Tuning a nanobody against bacilliredoxin STH2395

The surface this nanobody covers on bacilliredoxin STH2395, from Symbiobacterium thermophilum, is a patchwork of helices and loops where hydrophobic side chains and glycines lie alongside charged residues.

Target sequence: MDLHMFVPDFQAMREELTRLGFEELRTAEEVQEKLPTAKGVTLLAINSMCGCAGGIARPAAALALRQVKPDHLMTVFAGQDKEATAAARALFPQYPPSSPSFAVLKDGQAVAMIPRSQIEGSDPQTVAQRIVEAVQAARG

Starting nanobody: QLQLVESGGGLVQAGGSLRLSCTASGSTYNMGWFRQGPGKEREFVAYIRRIGGITYYADSVKGRFTISRDNAKNTLYLQMNSLKSEDTAVYYCAAETDPYGDYYVWGKGTRVTVSS

Computed backbone of the complex, before any changes:
């Protein structure tokens, strides 16, 4: 820990999402206990230190949550909490890995994915609308 | 393995300009700049794709900062204009080391101090 005095602290990037109400899942055990068992609509954010996460994905989540209210908000941090991220992705193997990304789950089953390719090169309003539409579609 | 070395930091008066550089020891995927100011949490500054020239900026720096890269030299740049005291921070270069964006390497940082 002290040998990495110049390593940037990721806590602020985590707090951009937890401040919005996202529950951060940091271990594979937490993911297995909470994600597949959550009833209703879950918005899962796959967080990242990537510039498009900071510039687009996290702001888009904030904008989307002004319009929709999923039953659960959860997040894993790709690259930092590696086991949690892998456990979450194991729940939707039909989608290739990417970060940042959003998955929408209904009763523990992924029904939509907004991958990095739809975030990178876009803008927060466009990505927010995709989140809103995915959450609304999952409700019915 | 991959190492990133920042340079170009220093003391500058408000309204001034600085150009930061970050040289990578090898090829990278996408790259970005982050900063941590005194008593503040780390924040995103700017991002650039390896290919296609797509860039994105934090709202606080839009119009004042320009990110660019020279892939032939494995070098990332940040041109900082119209500097403000709130731009005072250690600036970190970061590079993605996988195509999925999961893993990163960080530089040691370069200090920028903007005096009033």
């Amino acid at each position: 820990m002290d040998l990495h005095m110049f390593v940037p602290d990721f806590q602020a990037m985590r707090e951009e999402l937890t401040r919005l109400g996202f529950e951060e899942l940091r271990t594979a055990e937490e993911v297995q206990e909470k994600l597949p068992t959550a009833k209703g609509v879950t918005l899962l954010a796959i967080n990242s230190m990537c510039g498009c996460a900071g510039g687009i994905a996290r702001p888009a989540a904030a904008l989307a949550l002004r319009q929709v209210k999923p039953d659960h908000l959860m997040t894993v941090f790709a690259g930092q909490d590696k086991e949690a991220t892998a456990a979450a992705r194991a729940l939707f193997p039909q989608y290739p890995p990417s970060s940042p990304s959003f998955a929408v789950l209904k009763d523990g089953q992924a029904v939509a994915m907004i991958p990095r390719s739809q975030i990178e090169g876009s803008d927060p309003q466009t990505v927010a609308q995709r989140i809103v539409e995915a959450v609304q579609a999952a409700r019915g | 393995q991959l190492q990133l070395v920042e340079s170009g930091g220093g003391l500058v008066q408000a309204g001034g300009s600085l150009r930061l550089s970050c040289t990578a020891s090898g090829s990278t995927y996408n790259m970005g700049w982050f900063r941590q100011g005194p008593g503040k949490e780390r924040e995103f500054v700017a991002y650039i794709r390896r290919i296609g020239g797509i860039t994105y900026y934090a709202d606080s720096v839009k119009g004042r900062f320009t990110i660019s890269r020279d892939n032939a030299k494995n070098t990332l740049y940040l041109q900082m204009n119209s500097l403000k005291s709130e731009d005072t921070a250690v600036y970190y270069c970061a590079a993605e080391t996988d195509p999925y964006g999961d893993y990163y390497v960080w530089g040691k940082g370069t200090r920028v101090t903007v005096s009033s």

Every structure here, and every gain, loss or tie in affinity, is computed rather than measured. Residues are numbered sequentially along each chain, without an antibody scheme. Each design is made from and compared with the template, meaning the best design so far, which is replaced only when a design improves on it.

1. Problem: The starting nanobody has no reliable pose on the target, so Asp102, in its CDR3 loop, has no assignable contacts. What does D102T do?

Solution: The mutation is expected to reduce affinity. The pose remains unresolved, so contacts cannot explain the loss.

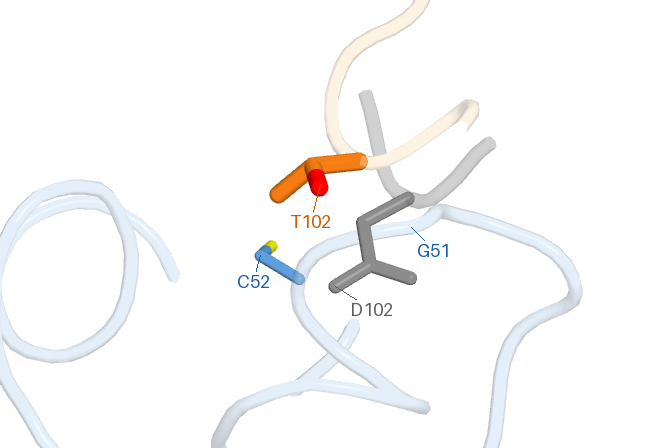
D102T near target Gly51 and Cys52, with the old binder laid onto the new pose, the old side chain gray, the new one orange and target residues blue. Only one of the repeated predictions is pictured each time, with dashes for its possible hydrogen bonds; some don't hold up in repeat predictions, and the text doesn't count them.

2. Problem: The binder's Asn30, in CDR1, and Tyr103 and Tyr104, in CDR3, also lack known partners. What comes of N30W/Y103E/Y104Q?

Solution: This design is predicted to bind slightly more tightly and becomes the template. A pose emerges in which Glu103 forms a salt bridge with target Lys82, Gln104 rests against target Met49, and Trp30 grazes target Arg116. Because the mutations arrive together, none can yet take the credit.

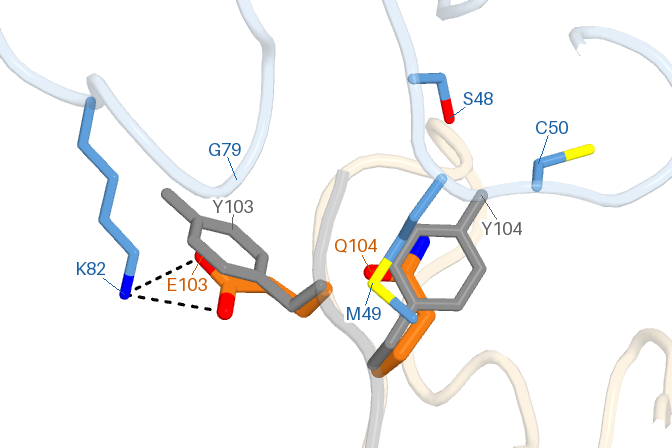
Y103E/Y104Q with target Ser48, Met49, Cys50, Gly79 and Lys82.

3. Problem: Binder Trp30 makes only glancing contact with target Arg116. What happens when W30N restores the original residue?

Solution: Weaker binding is predicted, and the pose becomes uncertain. Tryptophan apparently offers something that a small, neutral asparagine does not, though its light contact hardly explains what.

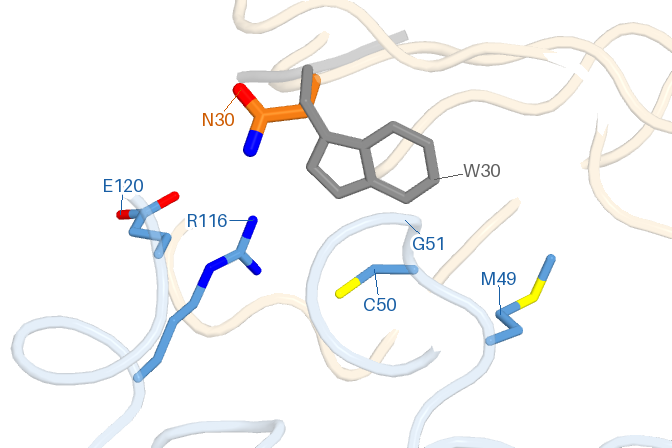
W30N with target Met49, Cys50, Gly51, Arg116 and Glu120.

4. Problem: Binder Asp102 now forms a salt bridge with target Arg89 and a hydrogen bond with target Ser99. How does the longer, uncharged side chain of D102Q fare?

Solution: Predicted affinity is about the same, so Asp102 stays. The variant cannot be placed reliably, which leaves it unclear why giving up the charge costs so little.

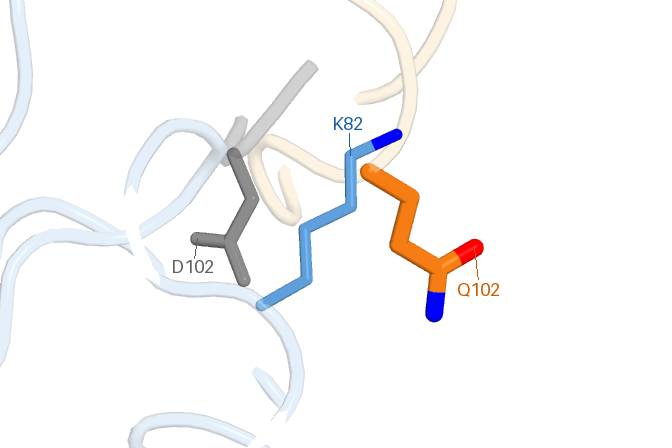
D102Q near target Lys82, with the old binder laid onto the new pose.

5. Problem: Binder Glu103 pairs with Lys82 on a target helix. What is the effect of E103P?

Solution: It is expected to reduce affinity, and no dependable pose remains. Proline cannot form the salt bridge and also restricts the loop's backbone, and either could be responsible.

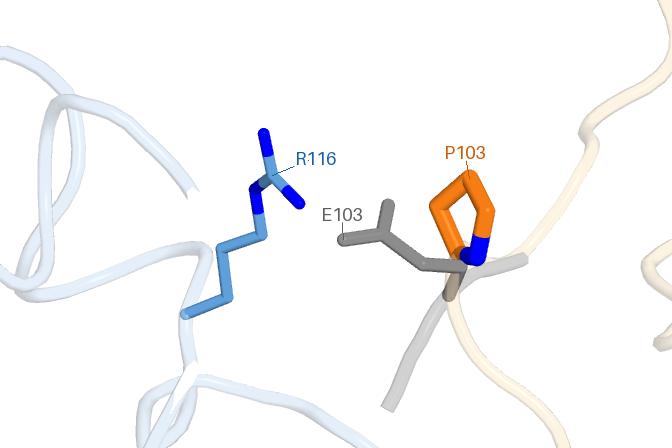
E103P near target Arg116, with the old binder superposed on the new pose.

6. Problem: Binder Ala94, at the base of CDR3, has no consistent contact with the target. What does the much larger side chain of A94Y do?

Solution: Affinity is expected to stay about level, and the mutation is not kept. Tyr94 hydrogen-bonds to the backbone of target Gly51. Elsewhere, binder Glu41 trades target Ala12 for Asp9, and binder Arg42 and Ile54 gain contacts. Accommodating the ring may offset these additions.

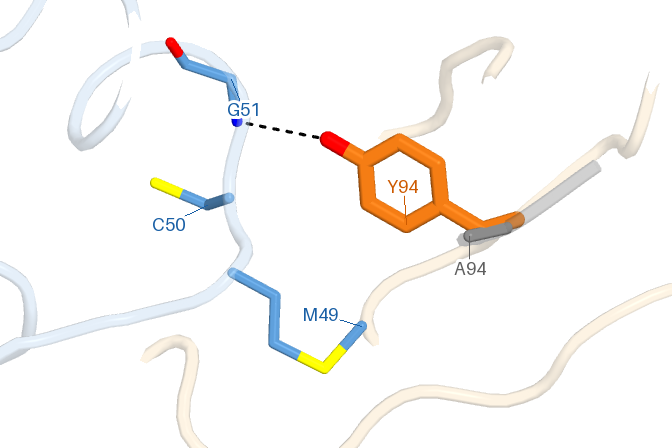
A94Y with target Met49, Cys50 and Gly51.

7. Problem: Binder Ile54, in CDR2, just brushes target Gly121. Does the polar replacement I54Q matter?

Solution: Little change in affinity is predicted, and Ile54 remains. So marginal a contact may contribute little, although the variant's pose is too uncertain to confirm this.

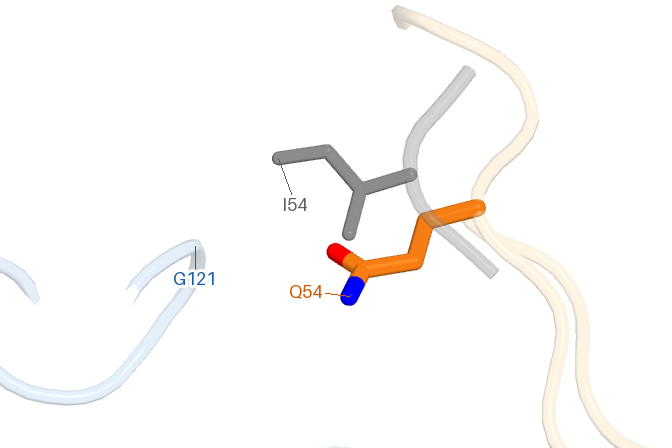
I54Q beside target Gly121.

8. Problem: Binder Gln104 lies against Met49 in a target loop. What follows from Q104F?

Solution: The design is predicted to bind far more tightly and becomes the template. Phe104 packs against target Met49 and Cys50. Binder Phe34 and Glu41 also reach target Phe10, and Glu41 gains a hydrogen bond to the backbone of target Gln11 while losing its packing against Ala12. An aromatic ring probably suits the sulfur-containing, nonpolar patch better than a polar amide does.

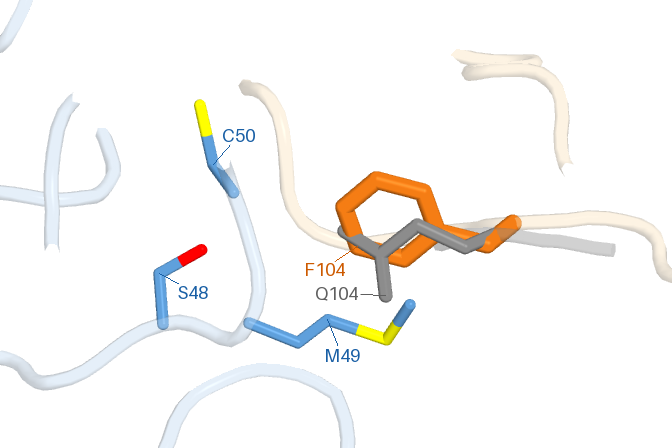
Q104F with target Ser48, Met49 and Cys50.

9. Problem: Binder Tyr100 sits against target Pro97, while its backbone hydrogen-bonds to target Ser99. What if Y100F removes its hydroxyl?

Solution: The prediction is that this probably reduces affinity, so Tyr100 stays. Phe100 keeps the same contacts, although binder Phe34 loses touch with target Phe10. Nothing local explains a preference for the hydroxyl.

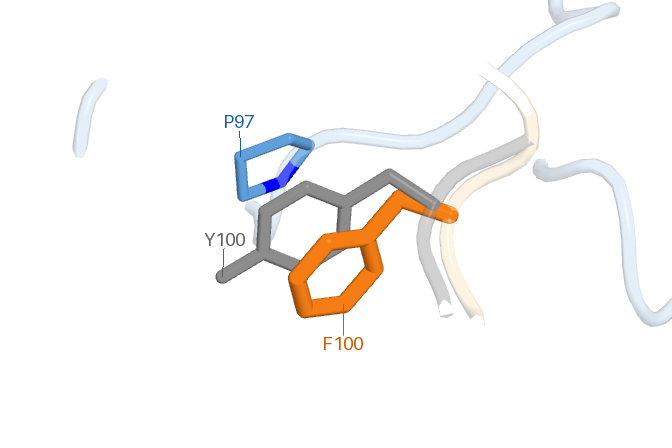
Y100F beside target Pro97.

10. Problem: The backbone of binder Gly101 hydrogen-bonds to target Ser99. How does the interface respond to G101Y?

Solution: Much weaker binding is predicted, and the nanobody no longer has a well-defined pose. The loop may need glycine's small size or backbone freedom to lie so close to the target.

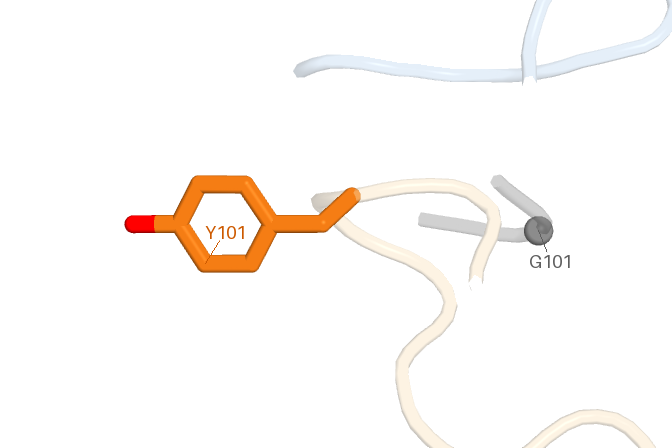
G101Y, with the old binder laid onto the new pose and no target residue near enough to draw.

11. Problem: Binder Phe104 contacts target Met49 and Cys50. How does F104M, which puts a flexible hydrophobic chain there, compare?

Solution: It is expected to reduce affinity sharply. Met104 touches the same residues, but the pose shifts. Binder Phe34 leaves target Phe10 and Met49 for Gly51, and binder Glu41 leaves target Phe10 and pairs with Arg19. Hydrophobicity alone seems insufficient, and the rigid ring may hold the surrounding interface in register.

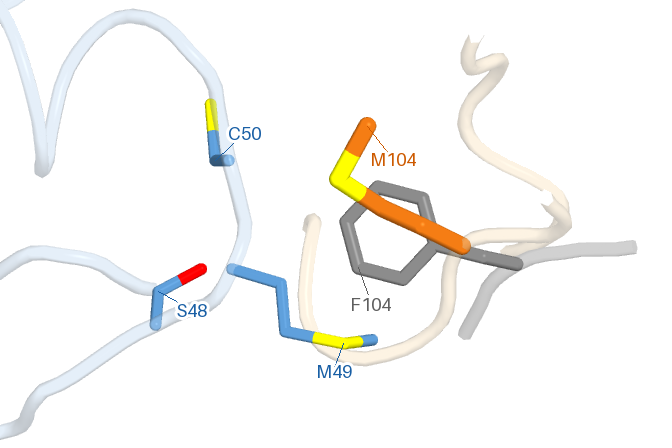
F104M with target Ser48, Met49 and Cys50.

12. Problem: Binder Thr97, in CDR3, makes no lasting contact with the target. What does T97I change?

Solution: The mutation is expected to enhance affinity and joins the template. Ile97 has no steady target partner either, so contacts do not explain the gain. An effect on the loop's shape is one possibility.

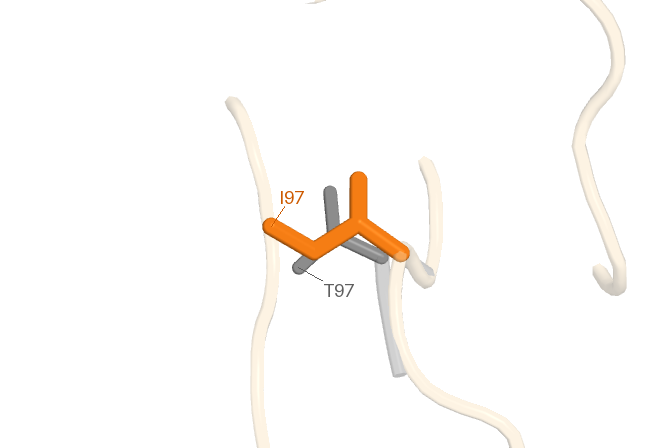
T97I, with no target residue close enough to show.

13. Problem: In the current template, binder Trp30 leans on target Glu120 and hydrogen-bonds to it. What is the result of W30D?

Solution: Far tighter binding is predicted, making this the new template. Asp30 forms a salt bridge with target Arg116, despite lying near the like charge of Glu120. That glutamate gains packing from binder Arg49 and a hydrogen bond from binder Tyr56. Since similarly sized asparagine fares worse than tryptophan, albeit in an earlier template, charge is a likelier reason than size.

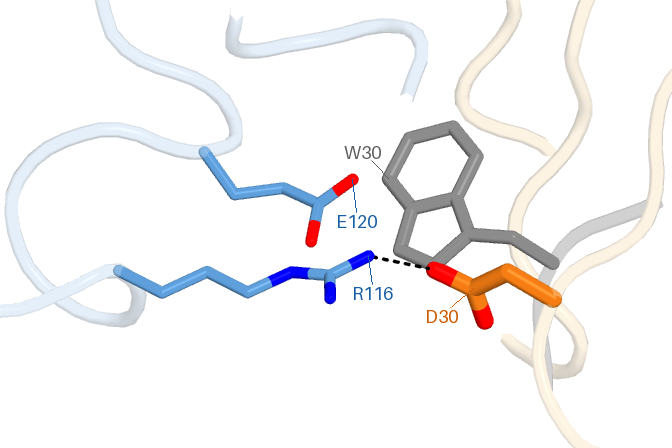
W30D with target Arg116 and Glu120.

14. Problem: Binder Ile97 has no persistent target contact. Does moving its branch point with I97L make a difference?

Solution: Predicted affinity is essentially unchanged, and Ile97 stays. Leu97 likewise finds no steady partner. Binder Arg42 and Glu103 gain contacts while binder Tyr56 and Asp102 lose some, and these changes may cancel out.

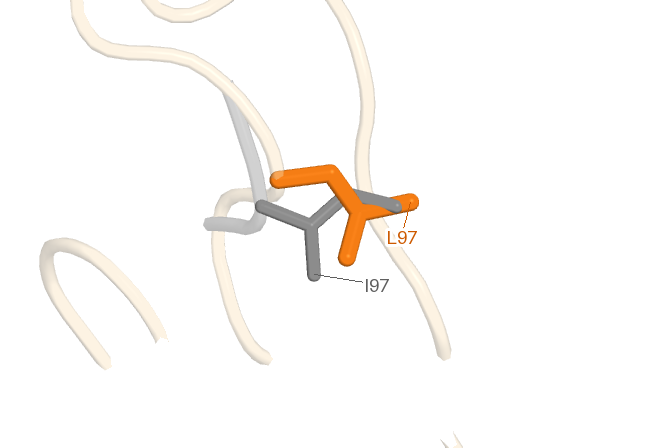
I97L, with no target residue within drawing range.

The best design overall is design 13. It carries N30D/T97I/Y103E/Y104F relative to the start and is predicted to bind far more tightly, with a confidently modelled interface.

Final nanobody: QLQLVESGGGLVQAGGSLRLSCTASGSTYDMGWFRQGPGKEREFVAYIRRIGGITYYADSVKGRFTISRDNAKNTLYLQMNSLKSEDTAVYYCAAEIDPYGDEFVWGKGTRVTVSS

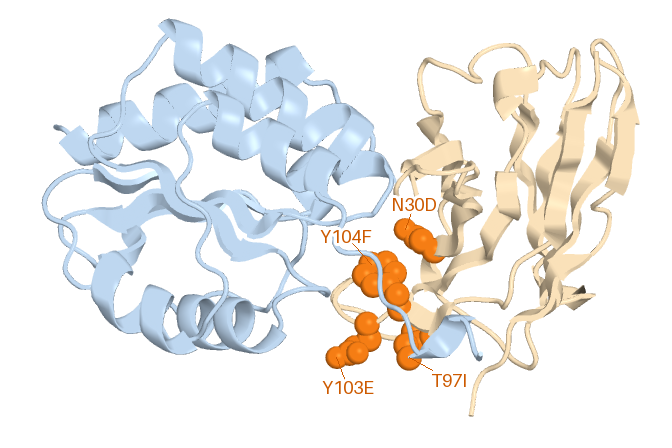
The final complex, with the target pale blue, the binder pale orange and side chains that differ from the start as orange spheres.

What does this target want from a binder? The predictions favor an aromatic core, with binder Phe104 against target Met49, and binder Phe34 and Trp106 covering target Phe10 and Met49. Binder Phe44, Tyr47 and Tyr56 gather around target Gly51. Of these positions only 104 is tested, and there phenylalanine far outperforms glutamine and methionine.

Around that core, the predictions favor acidic side chains facing the target's basic ones: binder Asp30 at target Arg116 and, less clearly isolated, binder Glu103 at target Lys82. Binder Asp102 pairs with target Arg89, though glutamine does about as well. Elsewhere in CDR3, they favor isoleucine or leucine at 97, probably tyrosine at 100, and glycine at 101, where the backbone meets target Ser99. The binder choices to avoid are asparagine at 30, bulk at 101, proline at 103, a flexible chain at 104 and, at least in the starting nanobody, threonine at 102.